The starting design is an 87-residue minibinder that lays its second and third helices against a carrier domain-containing protein from Alphaproteobacteria.

Target sequence: MASDKGEAEITAWCVAHLAKGLRRPAEKIDPQAKFTRLGVDSAMAVYLVAELEEWLGRELAPELAFEYPTIATLARHLAGEPD

Starting design: VNWRKGDLSPFREHREEILAAKNIEEFLKALKEFQDQIYDTIYERFREEFEEDGDGEPDEDELREAVDRYLFREMAEFLREYKRRRR

This is the structural model for those sequences.
């Protein structure tokens, strides 16, 4: 079952999370840019997925950040797909 | 360093150092540094396996994505253990 969070809410959450981790204003976090172009390294990406897992209350495969390598595609996947 | 795909045994001594990080920020920094340290070794092993399995040299972007996927799995295991130890 999908969580109560929709695509827009997941997008906003990820933007806020990465803005904090990168010490960057949220408006500088382009949801359409690949994580690597944002300066998100693999450790930060793993942490992002782990924190999403806790927030959504779902078990998430850590590889999701590579399957969906932008905030936009990841958020769309999580909002539209169970597990 | 001799290892098989999915085996970080040559680097296991670093595991305890990473897991001993004082907080999440230091943990993520140590984890990133570890990944940087081993990346070329793992990349070359993946390249060798691709060449053994396939007809010719793999696309560099596909190879990098395969290596990054493997490292994501390993780093996620480190993070889960780190969180478990921190109560």
């Amino acid at each position: 079952m999908a969580s109560d969070k929709g695509e827009a809410e997941i997008t906003a959450w990820c933007v806020a999370h990465l803005a904090k981790g990168l010490r960057r204003p949220a408006e500088k976090i382009d949801p359409q840019a690949k994580f690597t172009r944002l300066g998100v390294d693999s450790a930060m990406a793993v942490y992002l997925v782990a924190e999403l897992e806790e927030w959504l209350g779902r078990e998430l495969a850590p590889e999701l950040a590579f399957e969906y390598p932008t905030i936009a595609t990841l958020a769309r996947h999580l909002a539209g797909e169970p597990d | 360093v001799n290892w098989r795909k999915g085996d970080l045994s040559p680097f296991r001594e670093h595991r305890e150092e990473i897991l001993a990080a004082k907080n999440i920020e230091e943990f993520l920094k140590a984890l990133k540094e570890f990944q940087d340290q081993i990346y070329d070794t793992i990349y070359e092993r993946f390249r060798e396996e691709f060449e053994e399995d396939g007809d010719g040299e793999p696309d560099e972007d596909e190879l990098r994505e395969a290596v990054d996927r493997y490292l994501f799995r390993e780093m996620a295991e480190f993070l889960r253990e780190y969180k478990r130890r921190r109560r």

The binder's second helix meets target Asp41, Ala43 and Tyr47. Its third crosses target Val46, Pro62 and Phe66, with salt bridges to flanking glutamates. All structures and changes in binding described here are predicted by computation, not measured. Residues belong to the binder unless marked as the target's.

The first candidate swaps Met75 to Thr and Lys83 to Asn in the third helix. Met75 rests on target Ser42 and Ala43, and Lys83 pairs with target Glu51 and Glu54. The modelled interface deteriorates sharply, leaving no reliable placement for the binder. Lost packing, lost charge pairing or both could be responsible.

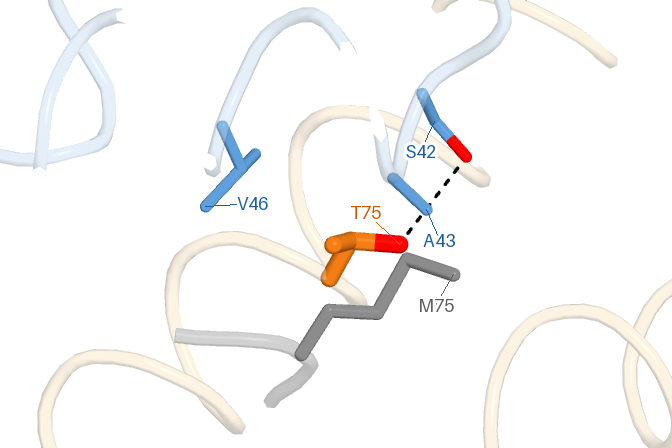
Met75 to Thr beside target Ser42, Ala43 and Val46, with the old side chain gray, the new one orange and target residues blue. Only one of the repeated predictions is pictured each time, with dashes for its possible hydrogen bonds; only those that persist from model to model count as bonds in the text.

The next swaps are Ile24 to Met, where isoleucine touches target Tyr47, and Arg73 to Tyr, where arginine forms a salt bridge with target Glu63. The modelled interface deteriorates. Met24 finds no stable contact, Tyr73 touches the glutamate without complementing its charge, and Leu28 and Leu31 leave target Ala43, suggesting a looser second helix.

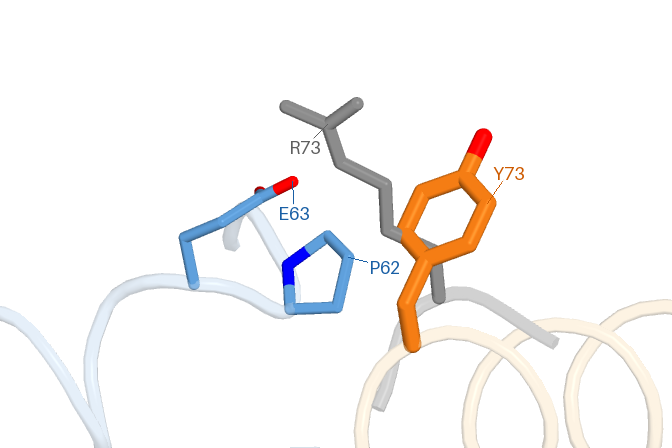
Arg73 to Tyr, with target Pro62 and Glu63.

Arg73 to Gly and Met75 to Lys alter the residues facing target Glu63 and target Ser42 and Ala43, respectively. A large deterioration follows, and the binder's position becomes uncertain. Glycine may weaken the helix, while lysine brings charge into a probably sheltered site.

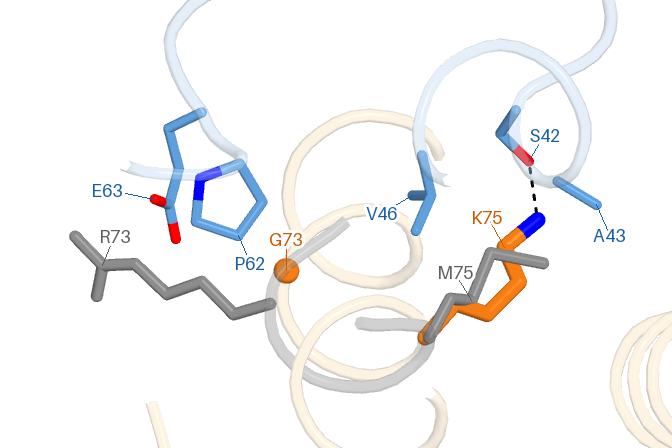
Met75 to Lys and Arg73 to Gly, with target Ser42, Ala43, Val46, Pro62 and Glu63.

In the second helix, Ile24 to Tyr and Lys32 to His replace the residues touching target Tyr47 and Asp41. The modelled interface deteriorates severely, with no dependable arrangement. Either ring may fit poorly, but their effects cannot be separated.

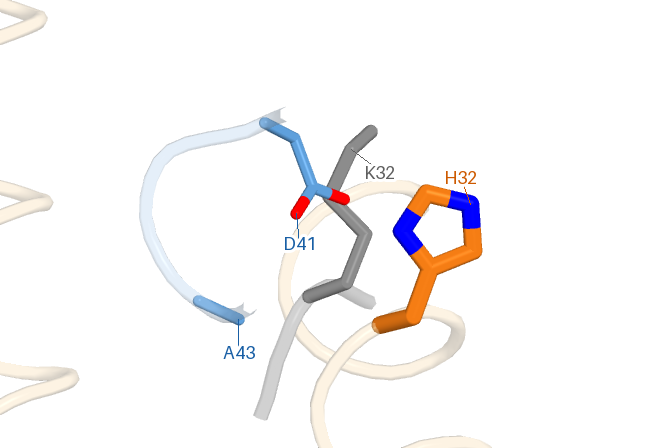
Lys32 to His, with target Asp41 and Ala43.

Another candidate combines Ile24 to Leu and Lys32 to Asn, at those same sites, with Phe72 to Val and Met75 to Val. Phe72 spans target Ser42, Ala45, Val46, Ala65 and Phe66, a helical turn from Met75. Here the modelled interface deteriorates. Leu24 retains target Tyr47 and Asn32 hydrogen-bonds to target Asp41, but the valines gather around target Val46 and leave target Ser42. Their short reach and low helix propensity are plausible costs.

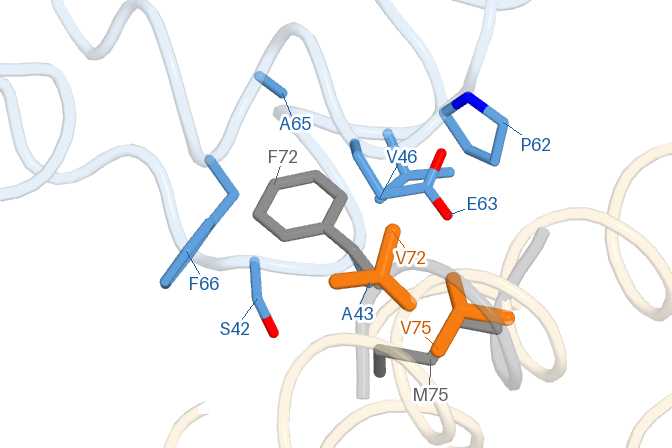
Phe72 to Val and Met75 to Val, with target residues including Ser42, Val46 and Phe66.

Ile24 to Met is next paired with Leu79 to Ala. Both original residues touch target Tyr47, and Leu79 also covers target Val46. The deterioration is large, and the binder cannot be placed reliably. Alanine probably leaves a gap over this hydrophobic patch, although Met24 may contribute.

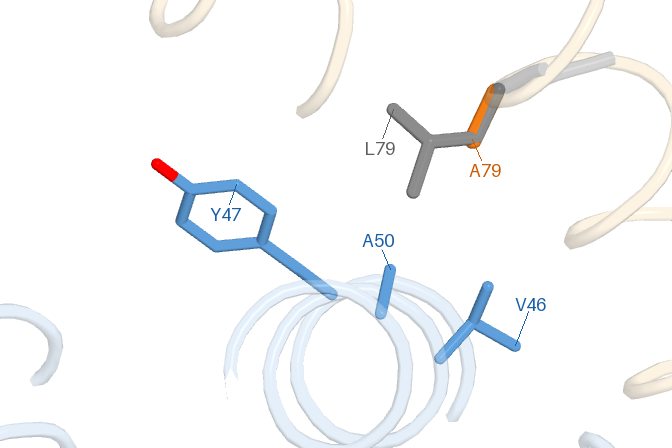
Leu79 to Ala, laid onto the earlier design's pose, with target Val46, Tyr47 and Ala50.

Glu65 to Ala changes a third-helix residue with no stable target contact, while Phe72 to Met replaces the ring between target Val46 and Phe66. The modelled interface improves, making this the running best. Ala65 now touches target Phe66 and Met72 keeps target Val46, although Arg69 loses its salt bridge to target Glu67. Removing charge beside an aromatic ring may help, as may methionine's flexibility.

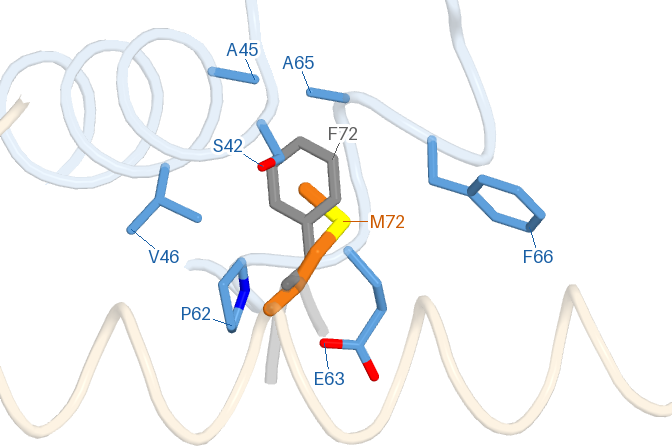
Phe72 to Met, with target residues including Val46, Pro62 and Phe66.

On this background come Leu28 to Phe, Leu31 to Ala, Lys32 to Glu and Gln35 to Glu. Both leucines touch target Ala43, Lys32 meets target Asp41, and Gln35 hydrogen-bonds to target Ser42. The modelled interface deteriorates greatly, and no trustworthy arrangement emerges. Enlarging one leucine while truncating the other may spoil the second helix's fit.

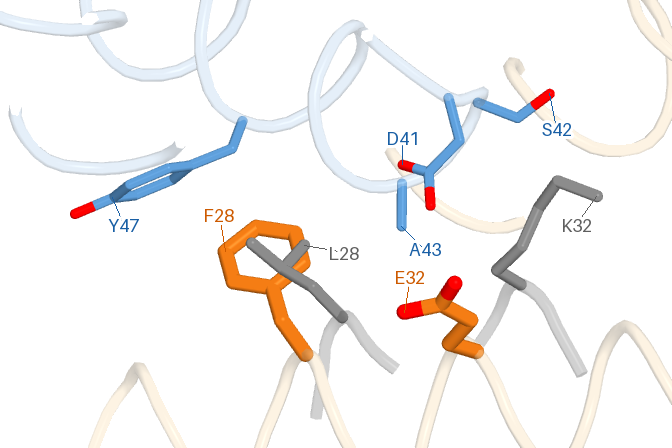
Leu28 to Phe and Lys32 to Glu, with target Asp41, Ser42, Ala43 and Tyr47.

Ile24 to Val and Leu28 to Met change neighbours that both lean on target Tyr47. The result is a large deterioration. Both new residues keep their partners, but Gln35 and Met75 lose target Ser42, and Asp36 approaches the like-charged target Asp41. A change in side-chain shape may therefore shift the whole helix.

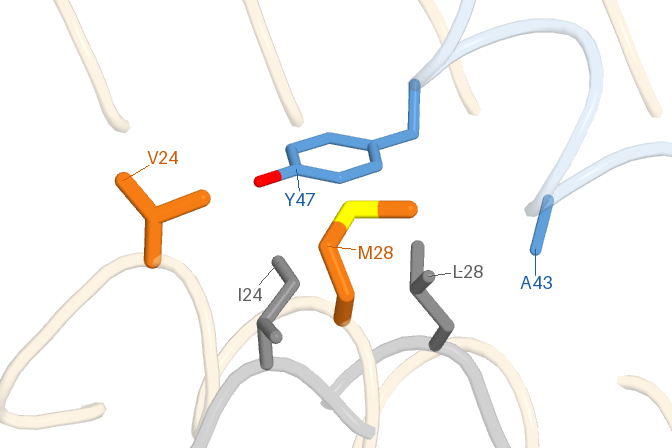
Leu28 to Met and Ile24 to Val, with target Ala43 and Tyr47.

Asp68 to Ile acts alone, at a third-helix position that only grazes target Phe66. The modelled interface improves, and the swap joins the running best. Ile68 sits against the ring, as does Arg69, which regains its salt bridge to target Glu67. A hydrocarbon side chain likely suits this aromatic surface better than a carboxylate, which is costly to shield from water.

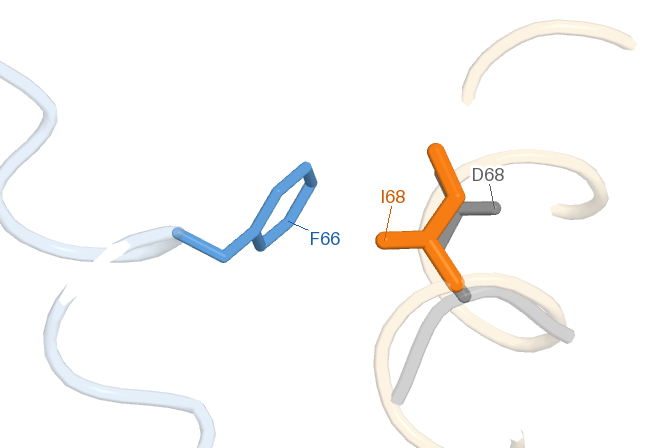
Asp68 to Ile, with target Phe66.

The next candidate carries Met75 to Ala, Ala76 to Pro, Leu79 to Phe and Lys83 to Arg. The original stretch covers target Ala43, Val46, Tyr47 and Pro62 and pairs with target Glu51 and Glu54. The modelled interface deteriorates steeply, leaving the placement unresolved. Proline may disrupt the helix, and the altered side-chain sizes could compound the damage.

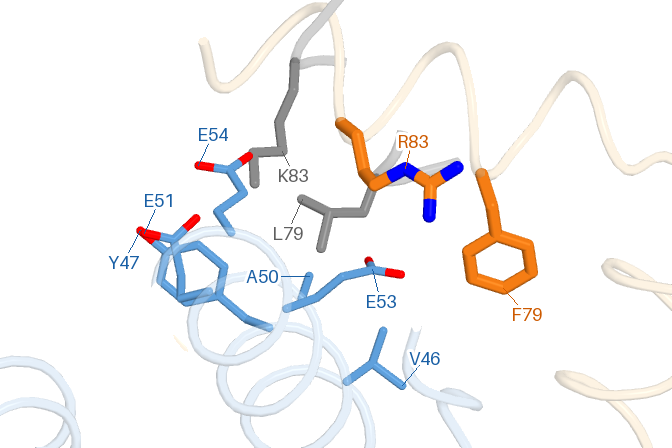
Lys83 to Arg and Leu79 to Phe, laid onto the earlier design's pose, with target residues including Val46, Tyr47, Glu51 and Glu54.

Lys32 to Glu is then tried alone, at the contact with target Asp41. The modelled interface is essentially unchanged, and lysine stays. Glu32 hydrogen-bonds to the backbone of target Ser42 and Ala43, perhaps offsetting repulsion from the aspartate and the loss of Gln35's hydrogen bond. By itself, this swap does not explain the earlier deterioration that included it.

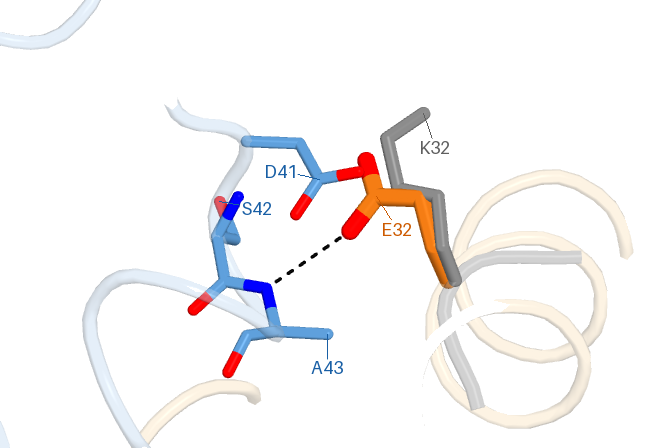
Lys32 to Glu, with target Asp41, Ser42 and Ala43.

Gln35 to Glu comes with Pro58 to Leu and Arg87 to Gln in loops, and Ala66 to Glu in the third helix. Only Gln35 has a steady partner, target Ser42. An improvement in the modelled interface follows, and all four are carried forward. Glu35 keeps the hydrogen bond, while Arg69 and Arg73 gain packing against target Glu63 and Pro62, respectively. A carboxylate may be the better hydrogen-bond acceptor, but no single swap can be credited.

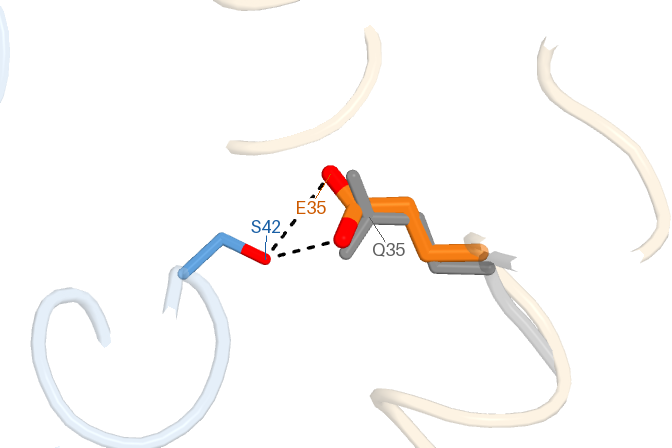
Gln35 to Glu, with target Ser42.

Glu48 to Arg reverses a second-helix charge that has no lasting target contact. The modelled interface holds about level, and the running best stands. Arg48 also finds no partner, probably because it lies too far away.

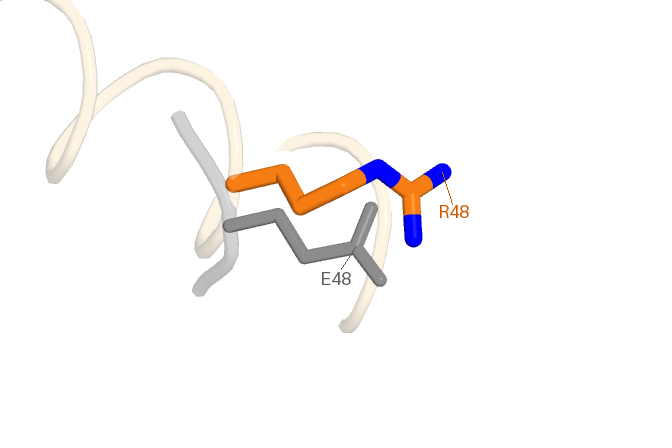
Glu48 to Arg, with no target residue close enough to draw.

Asp59 to Ser alters a loop residue away from the target. Little changes, and the swap is not kept. Serine likewise stays clear, suggesting that this charge matters little to the modelled interface.

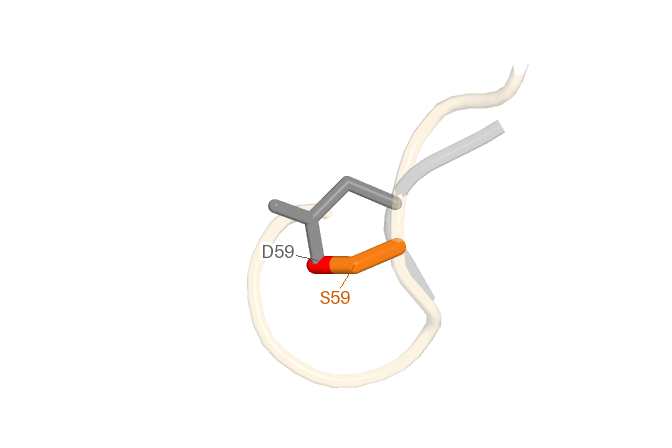
Asp59 to Ser, with no target residue near enough to show.

Leu28 to Ala, Ala65 to Ile, Ala76 to Thr and Lys83 to Arg come together. Leu28 touches target Ala43 and Tyr47, the alanines meet target Phe66 and Pro62, and Lys83 bridges target Glu51 and Glu54. The modelled interface deteriorates heavily, with no credible placement. Lost leucine packing and crowding at the alanine sites are possible causes.

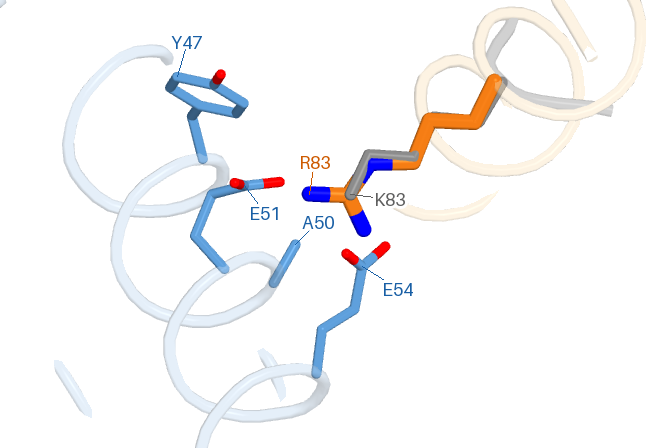
Lys83 to Arg, laid onto the earlier design's pose, with target Tyr47, Ala50, Glu51 and Glu54.

Lys32 to Arg, facing target Asp41, accompanies Arg64 to Glu, a third-helix site without steady target contact. The modelled interface deteriorates. Arg32 gains a salt bridge to the aspartate, so the contacts do not explain the result.

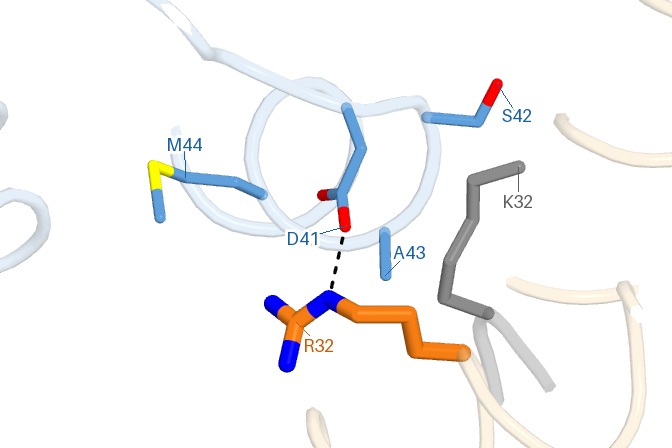
Lys32 to Arg, with target Asp41, Ser42, Ala43 and Met44.

The same Lys32 to Arg swap is combined with Glu17 to Ala, off the interface in the first helix. Deterioration follows again, despite the same salt bridge. The repetition casts suspicion on arginine.

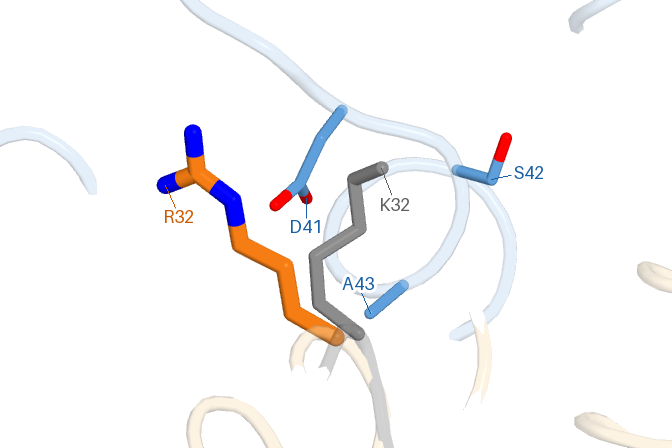
Lys32 to Arg, with target Asp41, Ser42 and Ala43.

Lys32 to Arg is also paired with Asp61 to Glu, at a third-helix position lacking a target partner. The modelled interface deteriorates here too. The salt bridge forms, but Leu31 loses target Ala43. Arginine's bulk is a plausible common cause, although that swap is never tested alone.

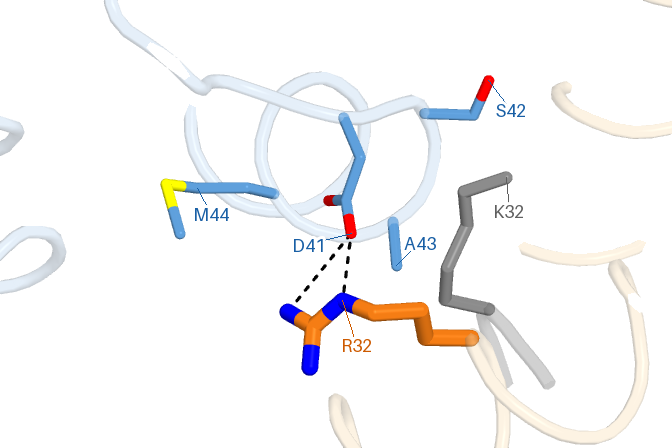
Lys32 to Arg beside target Asp41, Ser42, Ala43 and Met44.

The overall best carries Gln35 to Glu, Pro58 to Leu, Glu65 to Ala, Ala66 to Glu, Asp68 to Ile, Phe72 to Met and Arg87 to Gln. Its interface is confidently modelled and greatly improved over the start.

Final design: VNWRKGDLSPFREHREEILAAKNIEEFLKALKEFEDQIYDTIYERFREEFEEDGDGELDEDELRAEVIRYLMREMAEFLREYKRRRQ

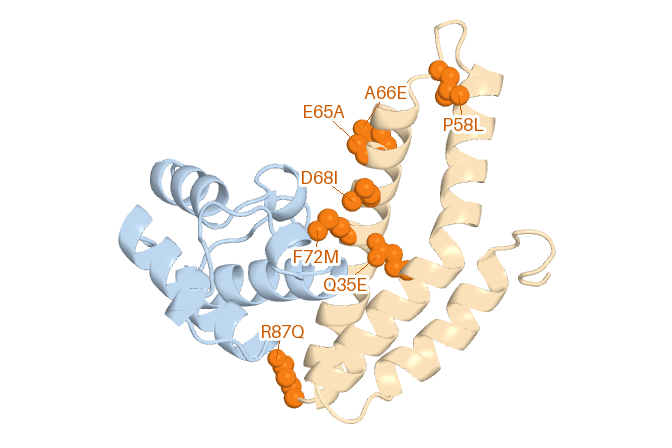
The final complex, with the target pale blue, the binder pale orange and side chains that differ from the start as orange spheres.

The predictions favor an aliphatic face over target Ala43, Val46 and Tyr47, supplied by Ile24, Leu28, Leu31, Met72, Met75 and Leu79, with the small Ala76 against target Pro62. Around target Phe66 they prefer nonpolar residues to acids, most clearly Ile68 and possibly Ala65. Polar partners line the rim: Glu35 for target Ser42, Glu25 for target Arg23, Arg69 and Arg73 for target Glu67 and Glu63, and Lys83 for target Glu51 and Glu54. Position 32 accepts lysine or glutamate, whereas arginine appears unfavorable despite its salt bridge. Judging from combined swaps, the predictions disfavor reshaping Ile24 or Leu28, shortening Met75 or Leu79, replacing Arg73 or Lys83, and putting glycine or proline into the third helix.